Scientist: A cysteine just ahead of a proline and a glycine marks this site on glutaredoxin from Flavonifractor plautii. Our binder is a nanobody, numbered sequentially along its chain.

The target is: MAIKVYGSNICPGTMRFVSILTAHGIMPQFINVTGSIDHLKEFITFRDTSPLYDGMRGSGAIGFPLVQLEDGTYTRDVNTVLAGLGIDEKMEFSK

The starting binder is: EVQLVESGGGLVQAGGSLRLSCVASGITLSSNTVAWYRQPPGNERDWVATISTVGTNYADSVKGRFTVSRDNAKNTLYLQMNSLEPEDTATYYCWDEDWYIWGQGTLVTVSS

In silico complex, binder last:
Amino acid sequence: MAIKVYGSNICPGTMRFVSILTAHGIMPQFINVTGSIDHLKEFITFRDTSPLYDGMRGSGAIGFPLVQLEDGTYTRDVNTVLAGLGIDEKMEFSK
Amino acid sequence: EVQLVESGGGLVQAGGSLRLSCVASGITLSSNTVAWYRQPPGNERDWVATISTVGTNYADSVKGRFTVSRDNAKNTLYLQMNSLEPEDTATYYCWDEDWYIWGQGTLVTVSS
């Protein structure tokens, strides 16, 4: 089962994360929230109630990317996802 | 290369004020969603404040005491912290949502 990545093709952070995955041979199912009303509804429905977005709802922040792992659990912590896949590259700090 | 660099942390007495700065390089903050988070010693990183093109928002624990702002000409995010309390002791991080980039953090210690 592929991991799912909810984000947008116009979000640099989303595309950096997807690029790291594909460069390491991991082909996620990319759910482009800005490319489909159905994908947007799917993301918003999750975002409306998930504890992962506590403190973010109403702030103007979107919360991309959102990752669903193969076991069905969700996370916003992309570096923990990368580490769990054995990928040394990180999206934190430029050094 | 892309960086966010926080500064302005330090030791301050309760009731005091500090202004934190986060200077961006390699990206432009002007239309991004940018935020402050803090990590108290031995605890998880907590959201503090966000500024975006649609406005500002604050965690309940800092409303009325902290003000987030940005100076687009200086590519800098600020956090003005007033009426500081010992519970505000933490490492403060700036975060750019659009680029998914954290700064290195600046330590704020509030003594009684």

Colleague: All the structures and outcomes here are computed estimates, with nothing measured. Each candidate is compared with the reference, the best design so far.

Scientist: Take threonine 33 to tyrosine in CDR1 with tyrosine 100 to histidine in CDR3. Thr33 touches the target's Ala61, while Tyr100 packs on its Pro65, Val78 and Met91 and hydrogen-bonds to its backbone. Does the binder attach better?

Colleague: It is predicted to attach less well, with no reliable pose. Crowding at position 33 or lost Tyr100 contacts could be responsible.

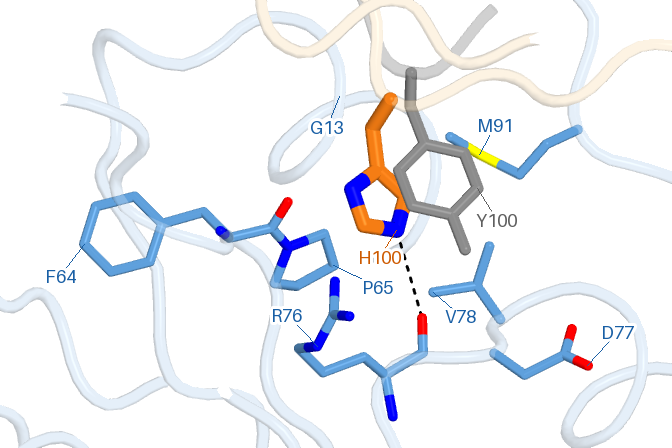
Tyrosine 100 to histidine near the target's Pro65, Val78 and Met91, with the old side chain gray, the new one orange and target residues blue. Here and below, any dashes link polar atoms that lie close in one sampled model; the discussion ignores those that don't recur across predictions.

Scientist: What would threonine 50 to phenylalanine do to binding? This CDR2 residue touches the target's Ser59.

Colleague: The prediction is that it strengthens it. The ring reaches the target's Gly55 and Met56, probably burying more nonpolar surface, and the binder's Trp95 also gains contact with Met56. This becomes the reference.

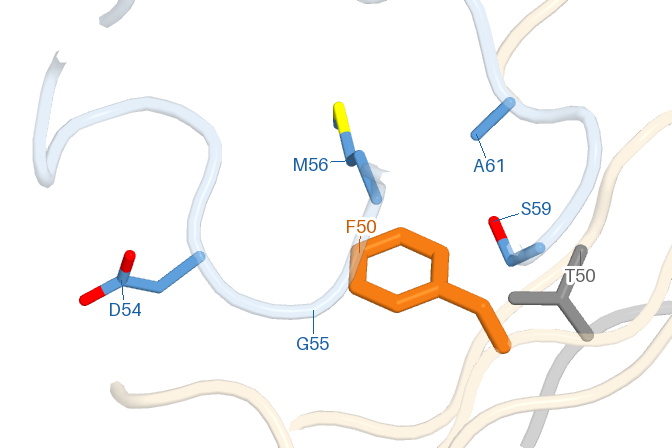
Threonine 50 to phenylalanine beside the target's Gly55, Met56 and Ser59.

Scientist: Next, glutamate 97 to aspartate with tyrosine 100 to aspartate, both in CDR3. Glu97 hydrogen-bonds to the backbone of the target's Ile62 and Gly63, and Tyr100 lies against its Pro65, Val78 and Met91. Do they weaken or strengthen binding?

Colleague: They strengthen modelled binding, and both carry forward. Asp97 keeps those bonds, while Asp100 touches only Pro65. The shorter acid at 97 may seat the loop better, but either mutation could contribute.

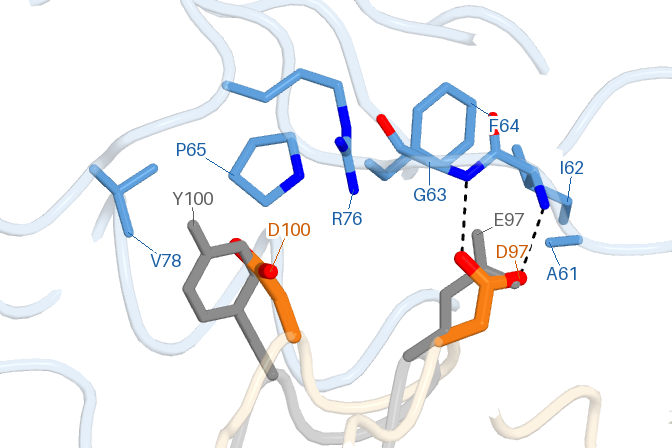
Glutamate 97 and tyrosine 100, each to aspartate, near the target's Ile62, Gly63 and Pro65.

Scientist: Ser52 in CDR2 hydrogen-bonds to the backbone of the target's Ser59. Does serine 52 to threonine make a stronger or weaker candidate?

Colleague: Weaker, by prediction. Thr52 keeps the bond and adds packing there, but the binder's Thr33 and Phe50 each lose a contact. The extra methyl may nudge the loop away.

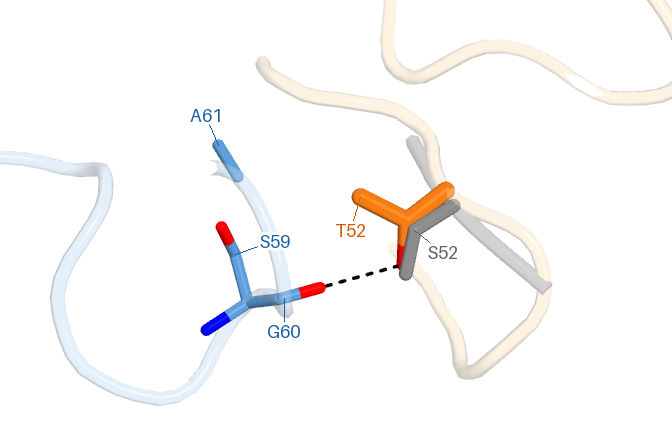
Serine 52 to threonine beside the target's Ser59 and Gly60.

Scientist: Thr33 now lies against the target's Ser59, Gly60 and Ala61, hydrogen-bonding to Gly60's backbone. Does threonine 33 to alanine improve affinity?

Colleague: Yes, predicted affinity improves, giving a new reference. Ala33 touches only Ala61, so the contacts don't explain the gain. Perhaps a small side chain fits this spot more comfortably.

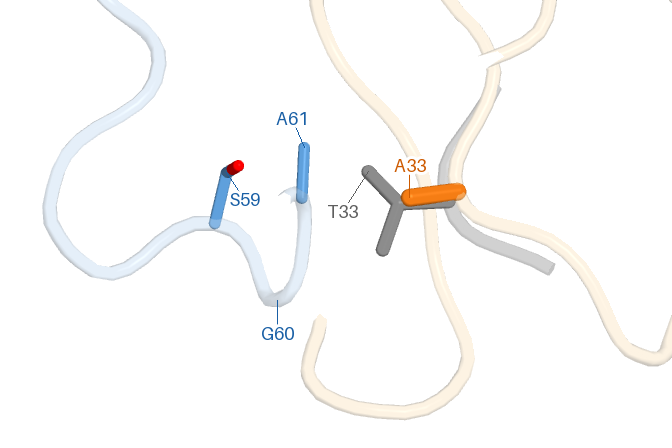
Threonine 33 to alanine facing the target's Ser59, Gly60 and Ala61.

Scientist: Asp97 packs on the target's Ala61 and Ile62 and bonds to the Ile62 and Gly63 backbone. After aspartate 97 to valine, does the binder attach better?

Colleague: It is predicted to attach far less well, and no dependable pose emerges. Valine's side chain cannot accept hydrogen bonds, which probably leaves those backbone groups without a partner.

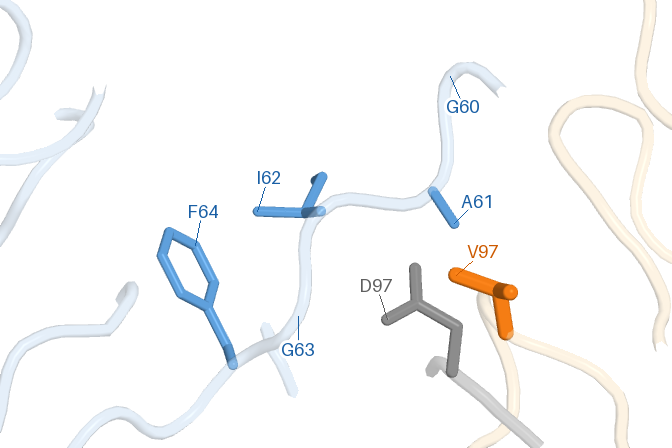
Aspartate 97 to valine near the target's Ala61, Ile62 and Gly63.

Scientist: What would you expect from serine 52 to threonine with aspartate 98 to threonine? Ser52 bonds to the target's Ser59, and Asp98 in CDR3 pairs backbone to backbone with its Gly13.

Colleague: Much weaker predicted binding, with the pose uncertain. Thr52 is already unfavorable alone, so this says little about Thr98. The reference stays.

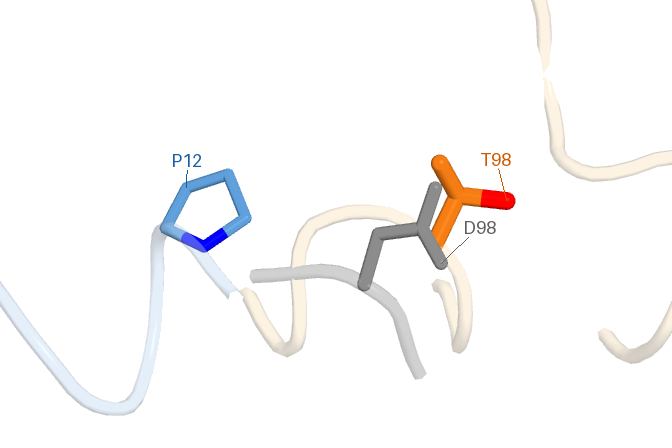
Aspartate 98 to threonine beside the target's Pro12.

Scientist: Trp95 in CDR3 rests on the target's Met56 and Ala61. Does tryptophan 95 to glutamate weaken or strengthen binding?

Colleague: It greatly weakens computed binding, leaving no convincing pose. A charged group is probably a poor substitute for a broad ring against these nonpolar side chains.

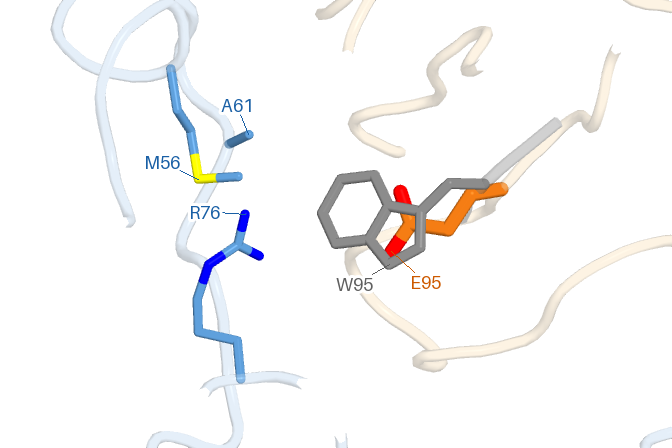
Tryptophan 95 to glutamate near the target's Met56 and Ala61.

Scientist: Phe50 now covers the target's Gly55, Met56, Ser59 and Ala61. Is the candidate with phenylalanine 50 to threonine stronger or weaker?

Colleague: Weaker, the prediction suggests. Thr50 reaches only Ser59, and the binder's Trp47 loses the target's Asp54. Threonine seems too small to span this stretch.

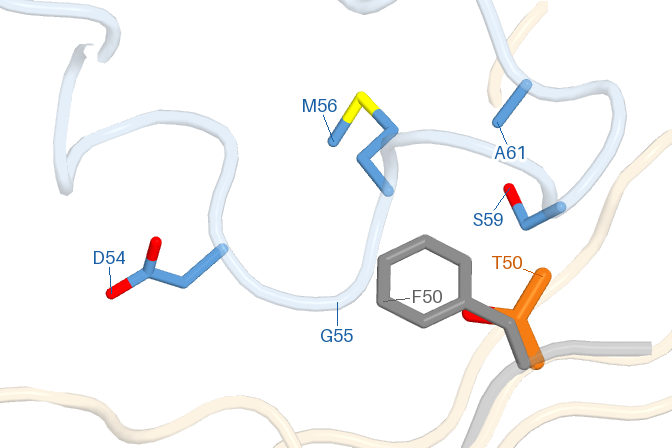
Phenylalanine 50 to threonine beside the target's Gly55, Met56, Ser59 and Ala61.

Scientist: Consider serine 52 to tyrosine with aspartate 100 to phenylalanine. Ser52 bonds to the target's Ser59, and Asp100 touches its Pro65. Does affinity improve?

Colleague: No, predicted affinity drops sharply, and the binder has no clear placement. Position 100 has housed a ring before, so I suspect crowding at 52, though the two effects aren't separated.

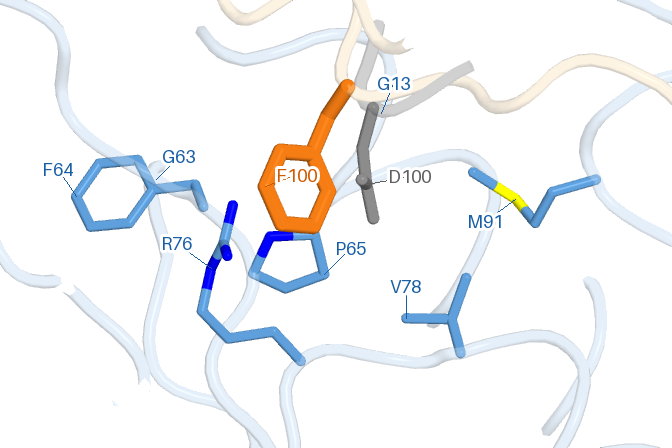
Aspartate 100 to phenylalanine near the target's Pro65, Val78 and Met91.

Scientist: With phenylalanine 50 to valine, replacing the ring over the target's Gly55, Met56, Ser59 and Ala61, does the binder attach better?

Colleague: Far less well, as modelled. Valine touches only Ser59. Being nonpolar is apparently not enough without the ring's reach.

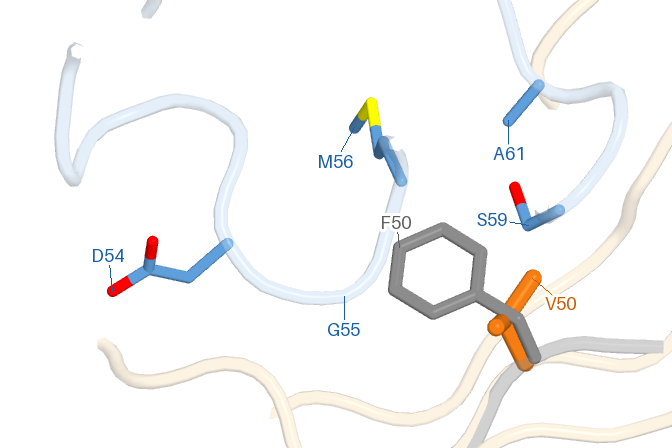
Phenylalanine 50 to valine near the target's Gly55, Met56 and Ser59.

Scientist: What would aspartate 97 to glutamate do? The aspartate holds the backbone of the target's Ile62 and Gly63.

Colleague: It is expected to weaken binding greatly. Glu97 makes the same contacts, but the binder's Trp95 loses the target's Ala61, and its Ile101 loses the target's Glu92. The extra methylene may displace CDR3, suggesting that length matters even at equal charge.

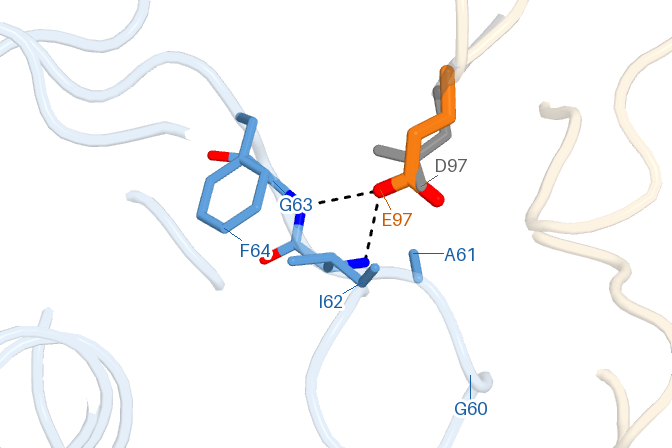
Aspartate 97 to glutamate beside the target's Ile62 and Gly63.

Scientist: Now phenylalanine 50 to threonine with aspartate 98 to phenylalanine. Phe50 covers the target's Met56 and its neighbors, and Asp98 pairs with its Gly13. Do they weaken or strengthen binding?

Colleague: They weaken predicted binding. Phe98 keeps the backbone bond and adds packing on the target's Cys11 and Pro12, but Thr50 touches only Ser59. The new packing apparently cannot offset the missing ring at 50.

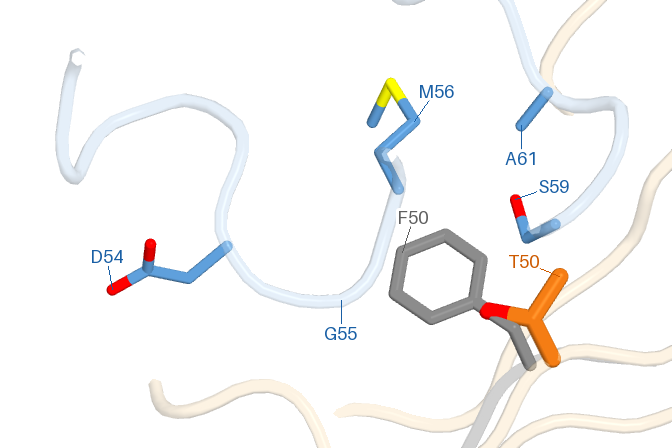
Phenylalanine 50 to threonine near the target's Met56, Ser59 and Ala61.

Scientist: Is asparagine 57 to tyrosine with aspartate 97 to valine a stronger or weaker candidate? Asn57 in CDR2 bonds to the target's backbone at Gly55, and Asp97 at Ile62 and Gly63.

Colleague: Far weaker in the prediction, with no trustworthy pose. Val97 alone does the same, so Tyr57 can't be judged.

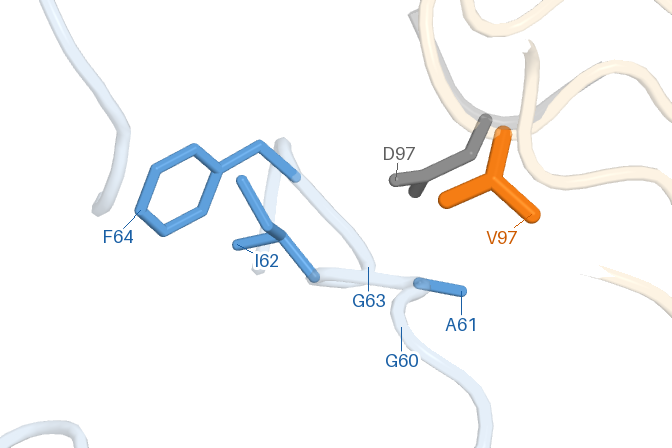
Aspartate 97 to valine near the target's Ile62 and Gly63, with the variant laid onto the earlier design's pose.

Scientist: Take valine 34 to leucine with aspartate 98 to threonine. Val34 in CDR1 has no steady target contact, and Asp98 pairs with the target's Gly13. Does affinity improve?

Colleague: Yes, computed affinity improves, and both enter the reference. Thr98 keeps the backbone bond and adds packing on the target's Pro12, while Leu34 makes no steady contact either. That packing may help, or leucine may adjust the binder internally.

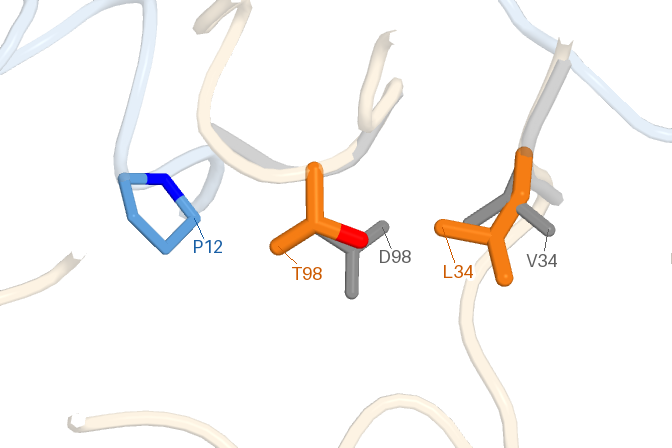
Aspartate 98 to threonine and valine 34 to leucine, with the target's Pro12.

Scientist: Ile101 in CDR3 packs on the target's Met91 and Glu92. After isoleucine 101 to lysine, does the binder attach better?

Colleague: It is predicted to attach much less well. Lys101 hydrogen-bonds to both residues' backbones and still touches Glu92, but stops packing on Met91. Exposed hydrogen bonds probably don't repay that lost nonpolar contact.

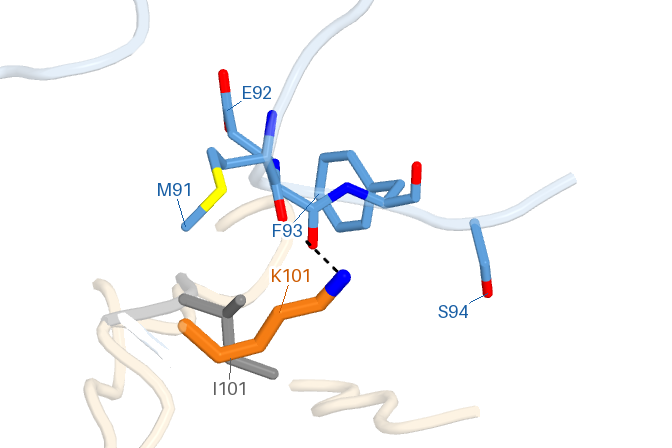
Isoleucine 101 to lysine beside the target's Met91 and Glu92.

Scientist: What do you expect from phenylalanine 50 to threonine with threonine 98 to aspartate? Phe50 spans the target's Gly55, Met56, Ser59 and Ala61, while Thr98 meets its Pro12 and Gly13.

Colleague: A large loss of predicted binding. Thr50 keeps only Ser59, Asp98 keeps only the Gly13 bond, and the binder's Asn57 lets go of Gly55. Losing packing in two places probably compounds the cost.

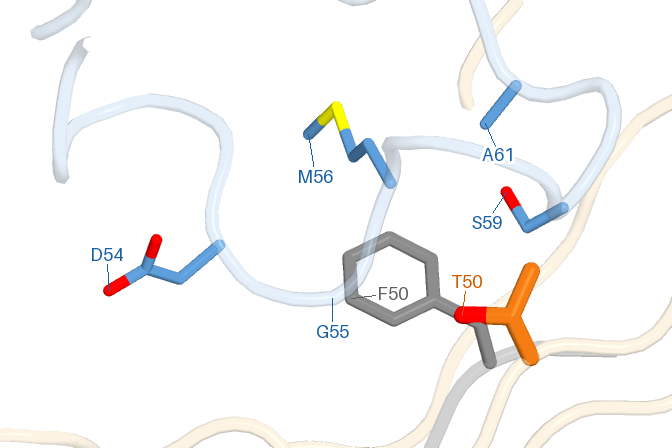
Phenylalanine 50 to threonine facing the target's Gly55, Met56 and Ser59.

Scientist: Do alanine 33 to glycine and phenylalanine 50 to tyrosine together weaken or strengthen binding? Both old residues touch the target's Ala61, and Phe50 also covers its Gly55, Met56 and Ser59.

Colleague: They greatly weaken modelled binding. Gly33 has no steady contact, and Tyr50 touches only Ser59. Glycine may leave a gap, or the hydroxyl may force the ring aside.

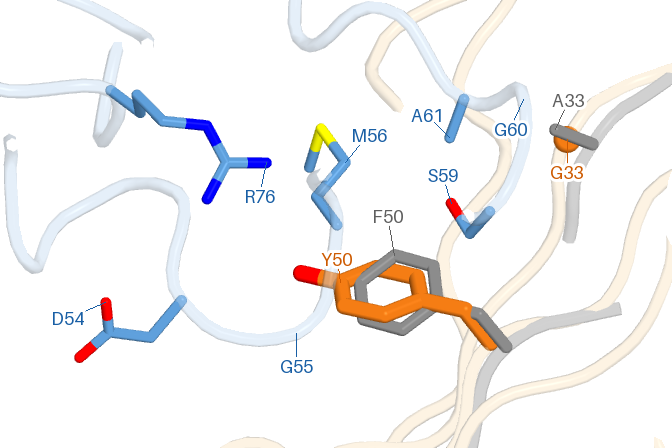
Phenylalanine 50 to tyrosine and alanine 33 to glycine near the target's Met56, Ser59 and Ala61.

Scientist: Which design is best overall?

Colleague: The reference carrying Ala33, Leu34, Phe50, Asp97, Thr98 and Asp100. Its predicted binding is far better than the starting binder's, and its interface is modelled with confidence.

Its sequence is: EVQLVESGGGLVQAGGSLRLSCVASGITLSSNALAWYRQPPGNERDWVAFISTVGTNYADSVKGRFTVSRDNAKNTLYLQMNSLEPEDTATYYCWDDTWDIWGQGTLVTVSS

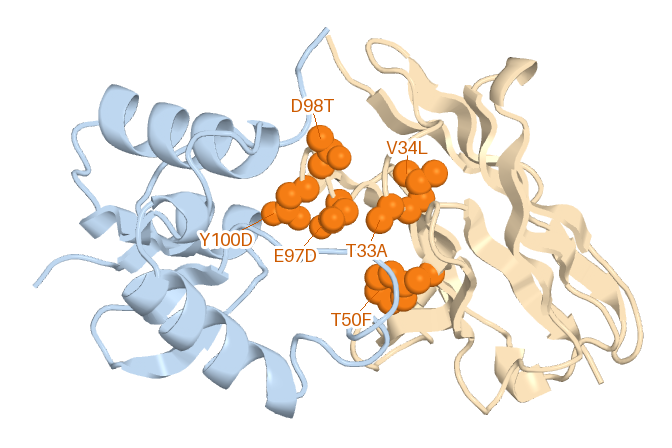
The whole final complex, with the target pale blue, the binder pale orange and side chains that differ from the start as orange spheres.

Scientist: So what does this target want from a binder?

Colleague: The predictions favor Phe50 and Trp95 against the target's Met56 and Ala61, a short acid at 97 for its Ile62 and Gly63 backbone, and nonpolar Ile101 against its Met91. They prefer small residues beside its glycine-rich loop, with alanine at 33 and serine at 52. Leu34, Thr98 and Asp100 belong to the best design, though none is assessed alone. They argue against shrinking 50, enlarging 52, lengthening 97 or making it nonpolar, and putting glutamate at 95 or lysine at 101.